Q: What surface of the protein YffB, from Pseudomonadota, does this nanobody cover?

A: Mainly one face of a helix, charged at one end and more hydrophobic further along, plus a little of the neighboring strands. All the structures and binding outcomes here come from computation, and none is measured.

Q: The target sequence is: MSVTLYGIKNCSTMKKAFDWCEERGIEYAFHDYQKLGVPRERLVLWCQAVGWKTLVNTKGTTYRKLSPEQQEITTQSKAVALMLEYPSLIKRPVVEAEGQLLVGFDPALFASFVK

The starting nanobody is: EVQLVESGGGLVQAGGSLRLSCVASGITISDKLMAWYRQPPGNERDWVATIYRGMTVYADSVKGRFTVSRDNAKNTLYLQMNSLEPEDTATYYCWDYYYDIWGQGTLVTVSS

Predicted complex (target, then binder):
Amino acid sequence: MSVTLYGIKNCSTMKKAFDWCEERGIEYAFHDYQKLGVPRERLVLWCQAVGWKTLVNTKGTTYRKLSPEQQEITTQSKAVALMLEYPSLIKRPVVEAEGQLLVGFDPALFASFVK
Amino acid sequence: EVQLVESGGGLVQAGGSLRLSCVASGITISDKLMAWYRQPPGNERDWVATIYRGMTVYADSVKGRFTVSRDNAKNTLYLQMNSLEPEDTATYYCWDYYYDIWGQGTLVTVSS
Repeated sequence: MSVTLYGIKNCSTMKKAFDWCEERGIEYAFHDYQKLGVPRERLVLWCQAVGWKTLVNTKGTTYRKLSPEQQEITTQSKAVALMLEYPSLIKRPVVEAEGQLLVGFDPALFASFVK
Repeated sequence: EVQLVESGGGLVQAGGSLRLSCVASGITISDKLMAWYRQPPGNERDWVATIYRGMTVYADSVKGRFTVSRDNAKNTLYLQMNSLEPEDTATYYCWDYYYDIWGQGTLVTVSS
């Protein structure tokens, strides 16, 4: 299995990613944060690869409900701690394929990435 | 006592290659998150590459030129550096995420 999608199952962006893969016969594994937890070490690796600012979803209700102090994310450590506590803060999907990483769903990028 | 010891640094011409080693003692590094960082002279420590289980990720500046790997039997992390450039000149450090420990570093100097 060469493609893994990470996220939360009941999410429209995740459904688009699942459908895109299935329509093209691309085999994938799904890591559901709600069933399996957020994988701490992978989260650290992702933050190093793309930066925590790229991973943290600041546009959703979860972020808006954080206190002002929580919203001030200035370090990778703080970003990781928040994303572990609130998995909805992690932009989805996070995609691992062939040792490469993509954050979010964009069909053009998916086409070049998962091949 | 948990220790990381880097070696393999030295002087190399631009375009050349070096392989750095990081030997761990007091911990087993197999399947753990480990990373290489580097500190150019007079600058802050920069992330280079990370390995966790079978996944590796690299800073944009080293992609395609550097490869991180490990030998579980020797409890050793490696950084293969190819197509070296003068901008790669730095002290290279091995880092363990779990214990948050660093080695002493090994100096790489790339001359033009």

Numbering is sequential along each chain, with no antibody scheme. Who touches whom?

A: The binder's L33, Y52 and Y97 gather around the target's R40, E41, R42 and V44. Binder residues T50, M55 and V57 rest on the target's L45, while the framework's Y37 and W47 meet its Q48. Replacements always refer to the binder.

Q: What does Y52R+Y97I do?

A: Predicted affinity decreases sharply, and no reliable pose emerges. Y52, in CDR2, lies against the target's E41 and R42, and Y97, in CDR3, against R40, E41 and V44. Both rings go, and a positive charge arrives near R42; either change could be responsible.

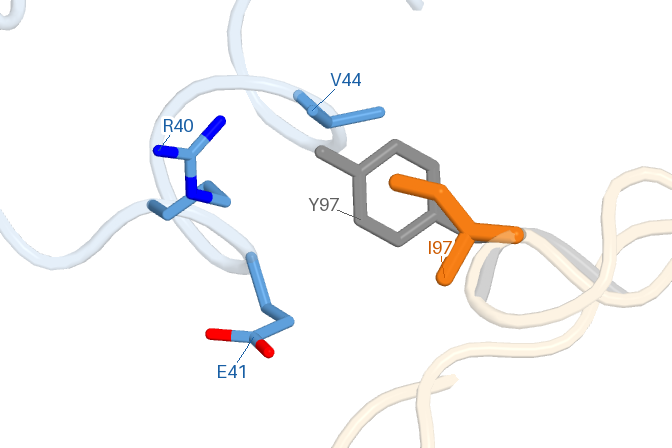
Y97I overlaid on the earlier pose by target R40, E41 and V44, with the old side chain gray, the new orange and the target blue. These views use one predicted model apiece and draw its polar contacts as dashes; the discussion ignores those that don't recur across predictions.

Q: And L33Y, in CDR1?

A: It brings a large decrease in predicted affinity. The leucine nestles against the target's E41 and V44, whereas the tyrosine variant finds no convincing placement. A long, rigid ring may not fit so close to the helix.

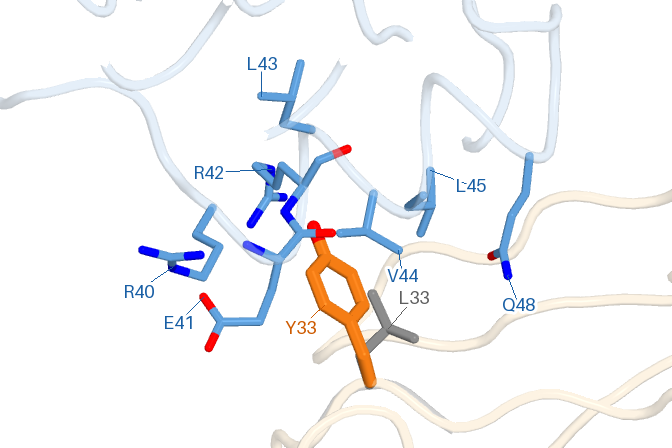
L33Y overlaid on the earlier pose, near target E41, V44 and L45.

Q: What about Y52I alone?

A: Predicted affinity decreases steeply, leaving the pose uncertain. Isoleucine is hydrophobic but branched, and probably cannot reproduce the flat face that tyrosine offers the long side chains of the target's E41 and R42.

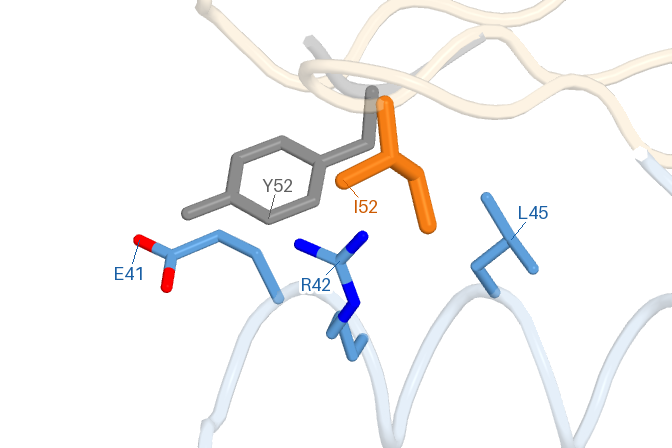
Y52I overlaid on the earlier pose, near target E41, R42 and L45.

Q: How does T56I+Y97P fare?

A: The decrease in predicted affinity is large, with no dependable pose. T56, in CDR2, only grazes the target's G99. Proline at 97 removes the ring covering R40, E41 and V44 and constrains the backbone, making it the likelier cause, though the pairing leaves that open.

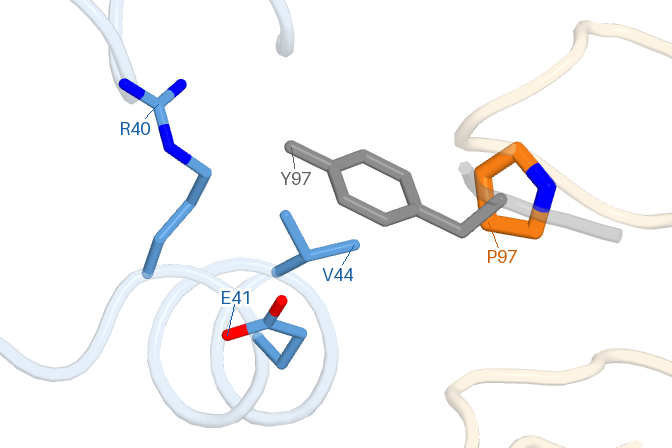
Y97P overlaid on the earlier pose, near target R40, E41 and V44.

Q: What happens with R53E, in CDR2?

A: Predicted affinity increases. R53 puts a positive charge close to the target's R42, whereas glutamate forms a salt bridge with it. Turning repulsion into attraction apparently outweighs the loss of contact between the binder's W47 and the target's A49. This becomes the best design so far, and R53E carries forward.

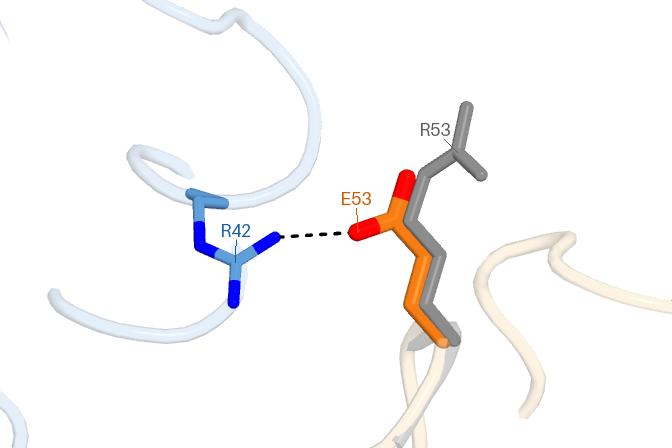
R53E beside target R42.

Q: From there, what does Y52S+E53N do?

A: Predicted affinity decreases substantially. S52 hydrogen bonds to the target's E41, and backbone hydrogen bonds appear from binder position 52 to R42 and from L33 to E41. But the tyrosine's packing is gone, and N53 merely brushes R42. The new bonds seem not to repay losing both the ring and the salt bridge.

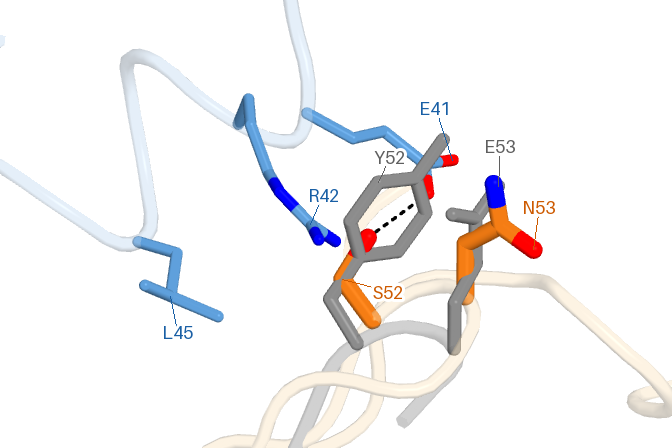
Y52S+E53N with target E41, R42 and L45.

Q: What comes of L33I+Y97T?

A: A large decrease in predicted affinity, without a trustworthy pose. Both original residues lean on the target's E41 and V44. Isoleucine branches nearer the backbone than leucine, and threonine is much shorter than tyrosine, so together they may leave that patch poorly covered.

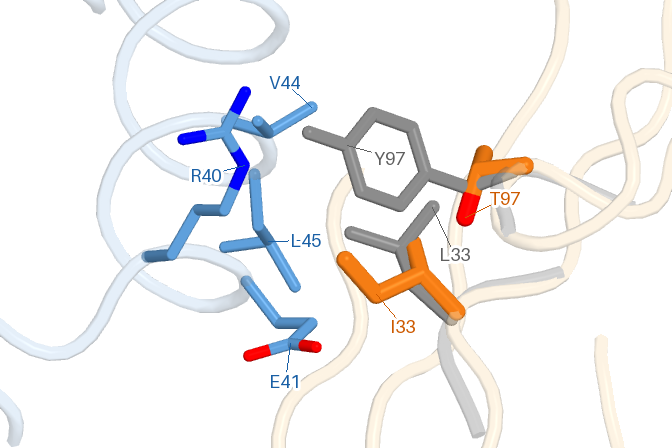
L33I+Y97T overlaid on the earlier pose, near target R40, E41, V44 and L45.

Q: And L33F+V57T?

A: Predicted affinity decreases heavily, and the variant has no settled placement. Phenylalanine adds bulk where L33 meets the target's E41 and V44. Threonine keeps the shape of V57, in CDR2, but brings a hydroxyl to the nonpolar L45 and A49. Either could be costly.

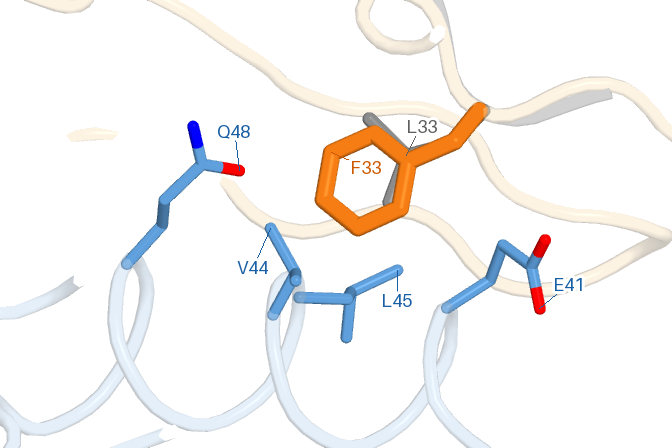
L33F overlaid on the earlier pose, near target E41, V44, L45 and Q48.

Q: How about E53Q+M55H, both in CDR2?

A: This pair greatly decreases predicted affinity and leaves the pose unresolved. Glutamine lacks the charge for a salt bridge to the target's R42. Histidine puts a polar ring where flexible methionine lies across L45, E96 and L101. Their effects cannot be separated.

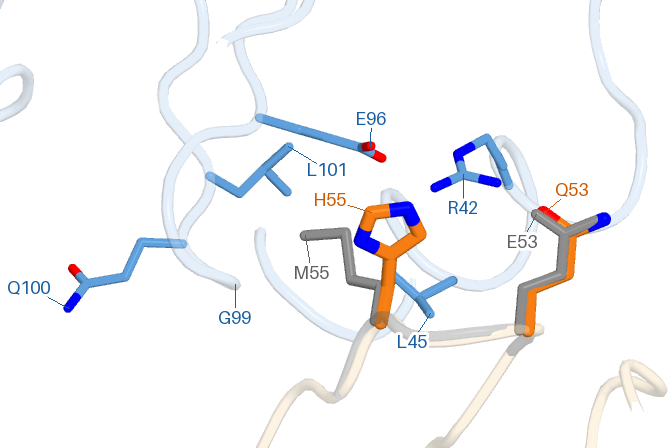
E53Q+M55H overlaid on the earlier pose, near target R42, L45, E96 and L101.

Q: What does E53R+V57I give?

A: Predicted affinity decreases by a wide margin, with no credible pose. Arginine gives up the salt bridge and restores a like charge by the target's R42. Yet the starting design holds a pose with that arginine, which suggests that isoleucine also fits poorly where valine meets L45 and A49.

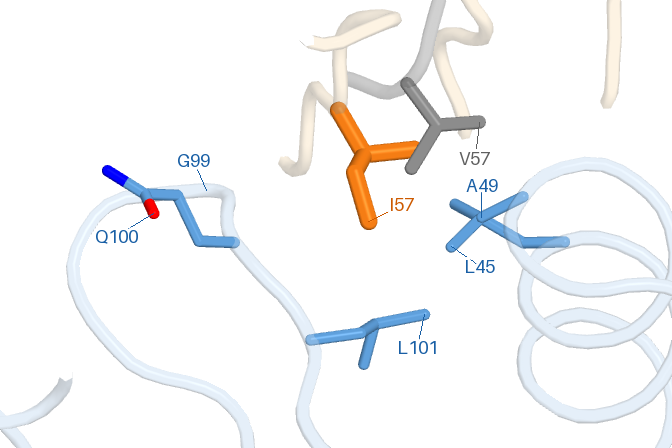
V57I with target L45, A49 and L101.

Q: What is the outcome of M55W+V57Y?

A: There is a steep decrease in predicted affinity, and the binder cannot be placed with confidence. M55 and V57 share the target's L45, with L101 and A49 on either side. Large aromatic rings at both positions may overcrowd this surface.

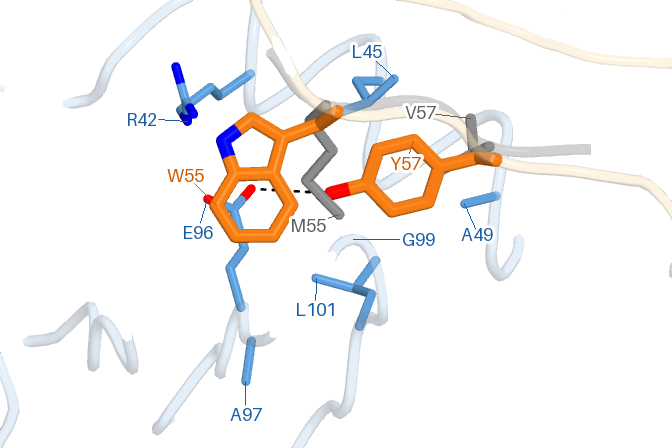
M55W+V57Y with target R42, L45, A49, E96 and L101.

Q: And V57F by itself?

A: Predicted affinity decreases sharply here too, with no reliable pose. Phenylalanine is nonpolar like valine, so the trouble is probably size or shape: the spot against the target's L45 and A49 seems to suit a compact side chain.

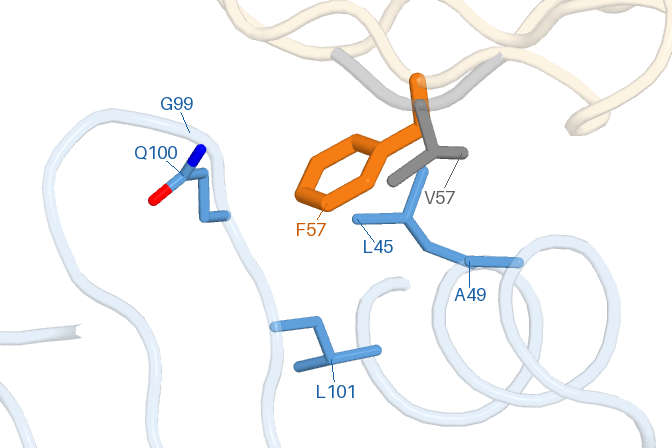
V57F with target L45, A49 and L101.

Q: What does L33R do?

A: It causes a large decrease in predicted affinity, and the pose becomes uncertain. Arginine could in principle pair with the target's E41, but leucine also packs against V44, and a long, charged side chain likely suits that snug contact poorly.

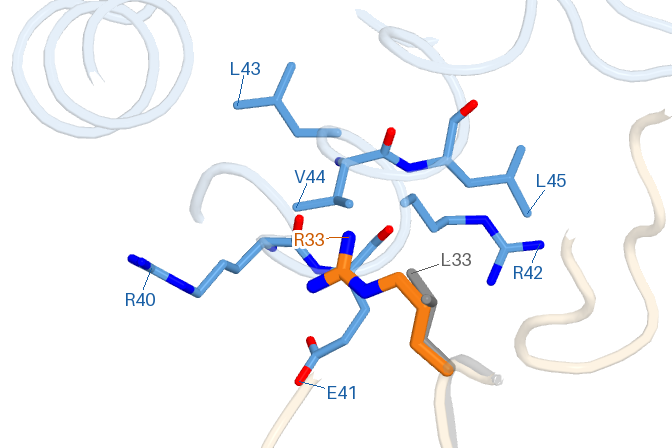
L33R overlaid on the earlier pose, near target R40, E41, R42 and V44.

Q: How does Y52H+G54D, in CDR2, fare?

A: Predicted affinity increases. Histidine keeps a ring against the target's E41 and R42 and adds hydrogen bonding to R42, including a backbone bond. The binder's L33 now reaches L45, and M55 reaches R42 and G99, suggesting a closer fit. Position 54 has no lasting target contact before or after, so histidine is the more obvious explanation, but neither replacement is isolated. Both join R53E in the best design so far.

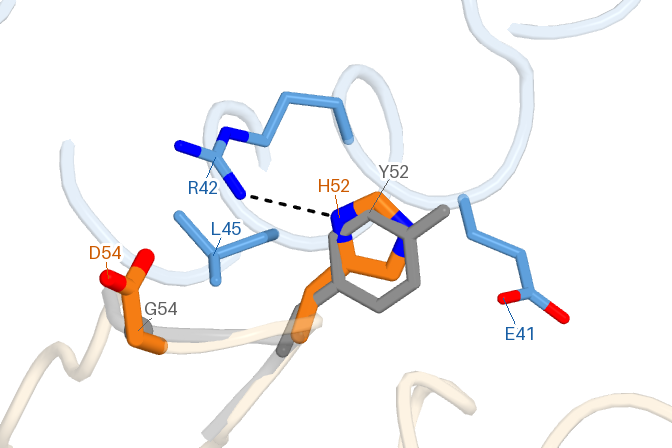
Y52H+G54D with target E41, R42 and L45.

Q: On that design, what does V57M do?

A: Predicted affinity decreases. Methionine touches the target's L45 and A49 just as valine does, so the contacts do not explain the result. Holding a longer, more flexible side chain in place may carry a cost.

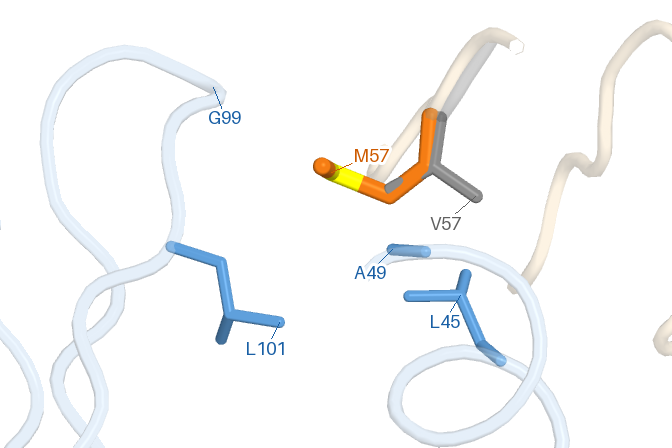
V57M with target L45, A49 and L101.

Q: What about K32S+L33F, in CDR1?

A: Predicted affinity decreases greatly, and no convincing pose remains. K32 only skims the target's E41, whereas L33 packs against E41, V44 and L45 and makes a backbone hydrogen bond to E41. As with L33Y, a ring may disturb that fit, though losing lysine's charge could contribute.

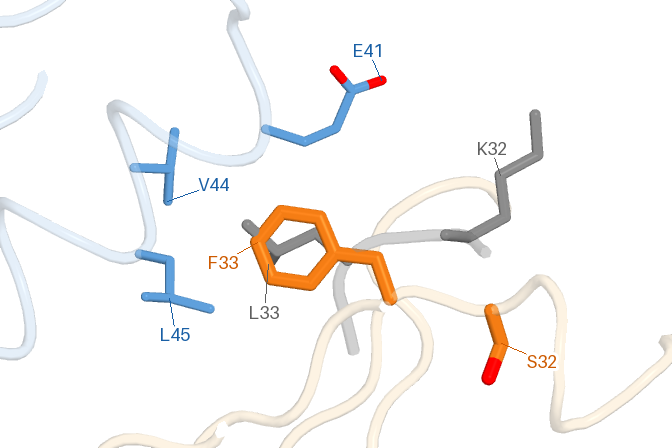
K32S+L33F with target E41, V44 and L45.

Q: And V57T+Y97V?

A: The result is a large decrease in predicted affinity, with the placement in doubt. Threonine brings polarity to the target's L45 and A49, while valine is probably too short to span R40, E41 and V44 as tyrosine does. The loss could come from either or both.

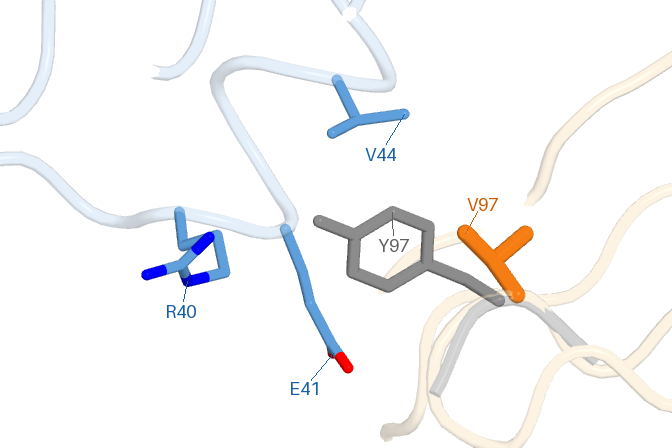
Y97V overlaid on the earlier pose, near target R40, E41 and V44.

Q: What happens with E53Y+Y97N?

A: Predicted affinity decreases steeply. The salt bridge to the target's R42 gives way to a glancing touch from Y53. N97 only grazes E41 and V44 and misses R40, and the binder's T50 stops packing against Q48. The interface appears to loosen in several places at once.

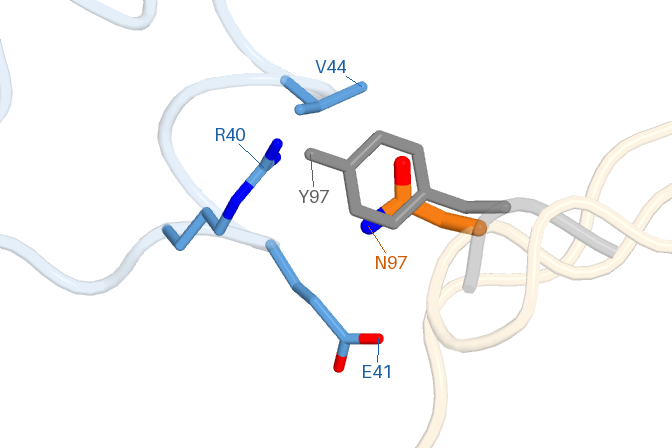
Y97N with target R40, E41 and V44.

Q: What does T50V+Y97H do?

A: Predicted affinity decreases sharply, without a dependable pose. T50, in CDR2, rests on the target's L45 and Q48 and hydrogen bonds to Q48; valine has its shape but no hydroxyl. Histidine offers R40, E41 and V44 a smaller ring than tyrosine. Neither can be singled out.

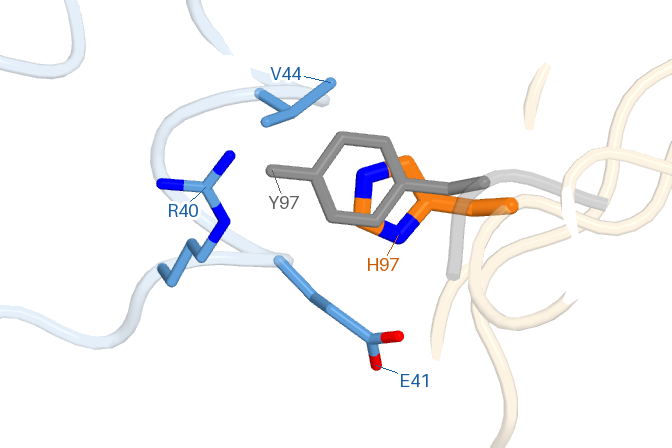
Y97H with target R40, E41 and V44.

Q: Which design is best overall?

A: The one carrying Y52H+R53E+G54D. Its predicted affinity increases greatly over the start, and its interface is modelled with confidence.

Its sequence is: EVQLVESGGGLVQAGGSLRLSCVASGITISDKLMAWYRQPPGNERDWVATIHEDMTVYADSVKGRFTVSRDNAKNTLYLQMNSLEPEDTATYYCWDYYYDIWGQGTLVTVSS

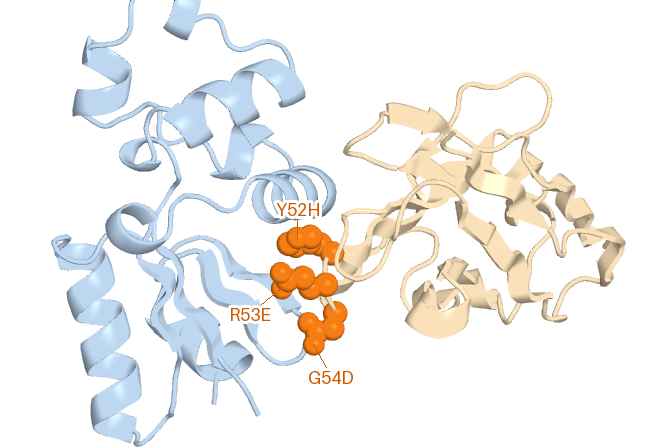
The whole final complex, with the target pale blue, the binder pale orange and the side chains that differ from the start as orange spheres.

Q: So what does this target want from a binder?

A: Around the target's R42, the predictions favor a negative charge at binder position 53 and a flat ring at 52, with hydrogen-bonding histidine doing best in the company of D54. Along the helix they favor moderately sized hydrophobic residues: L33 against E41, V44 and L45, M55 between L45 and the neighboring strand, and compact V57 against L45 and A49.

They also favor keeping Y97's broad ring over R40, E41 and V44, and T50's hydroxyl at Q48, although these residues, like M55, are only ever replaced alongside another. The binder's Y37 and W47 also hold Q48, but no variant tests them.

The predictions argue against a positive charge facing R42, an aromatic or charged residue at 33, a side chain larger than valine at 57, and giving up the ring at 52 or 97.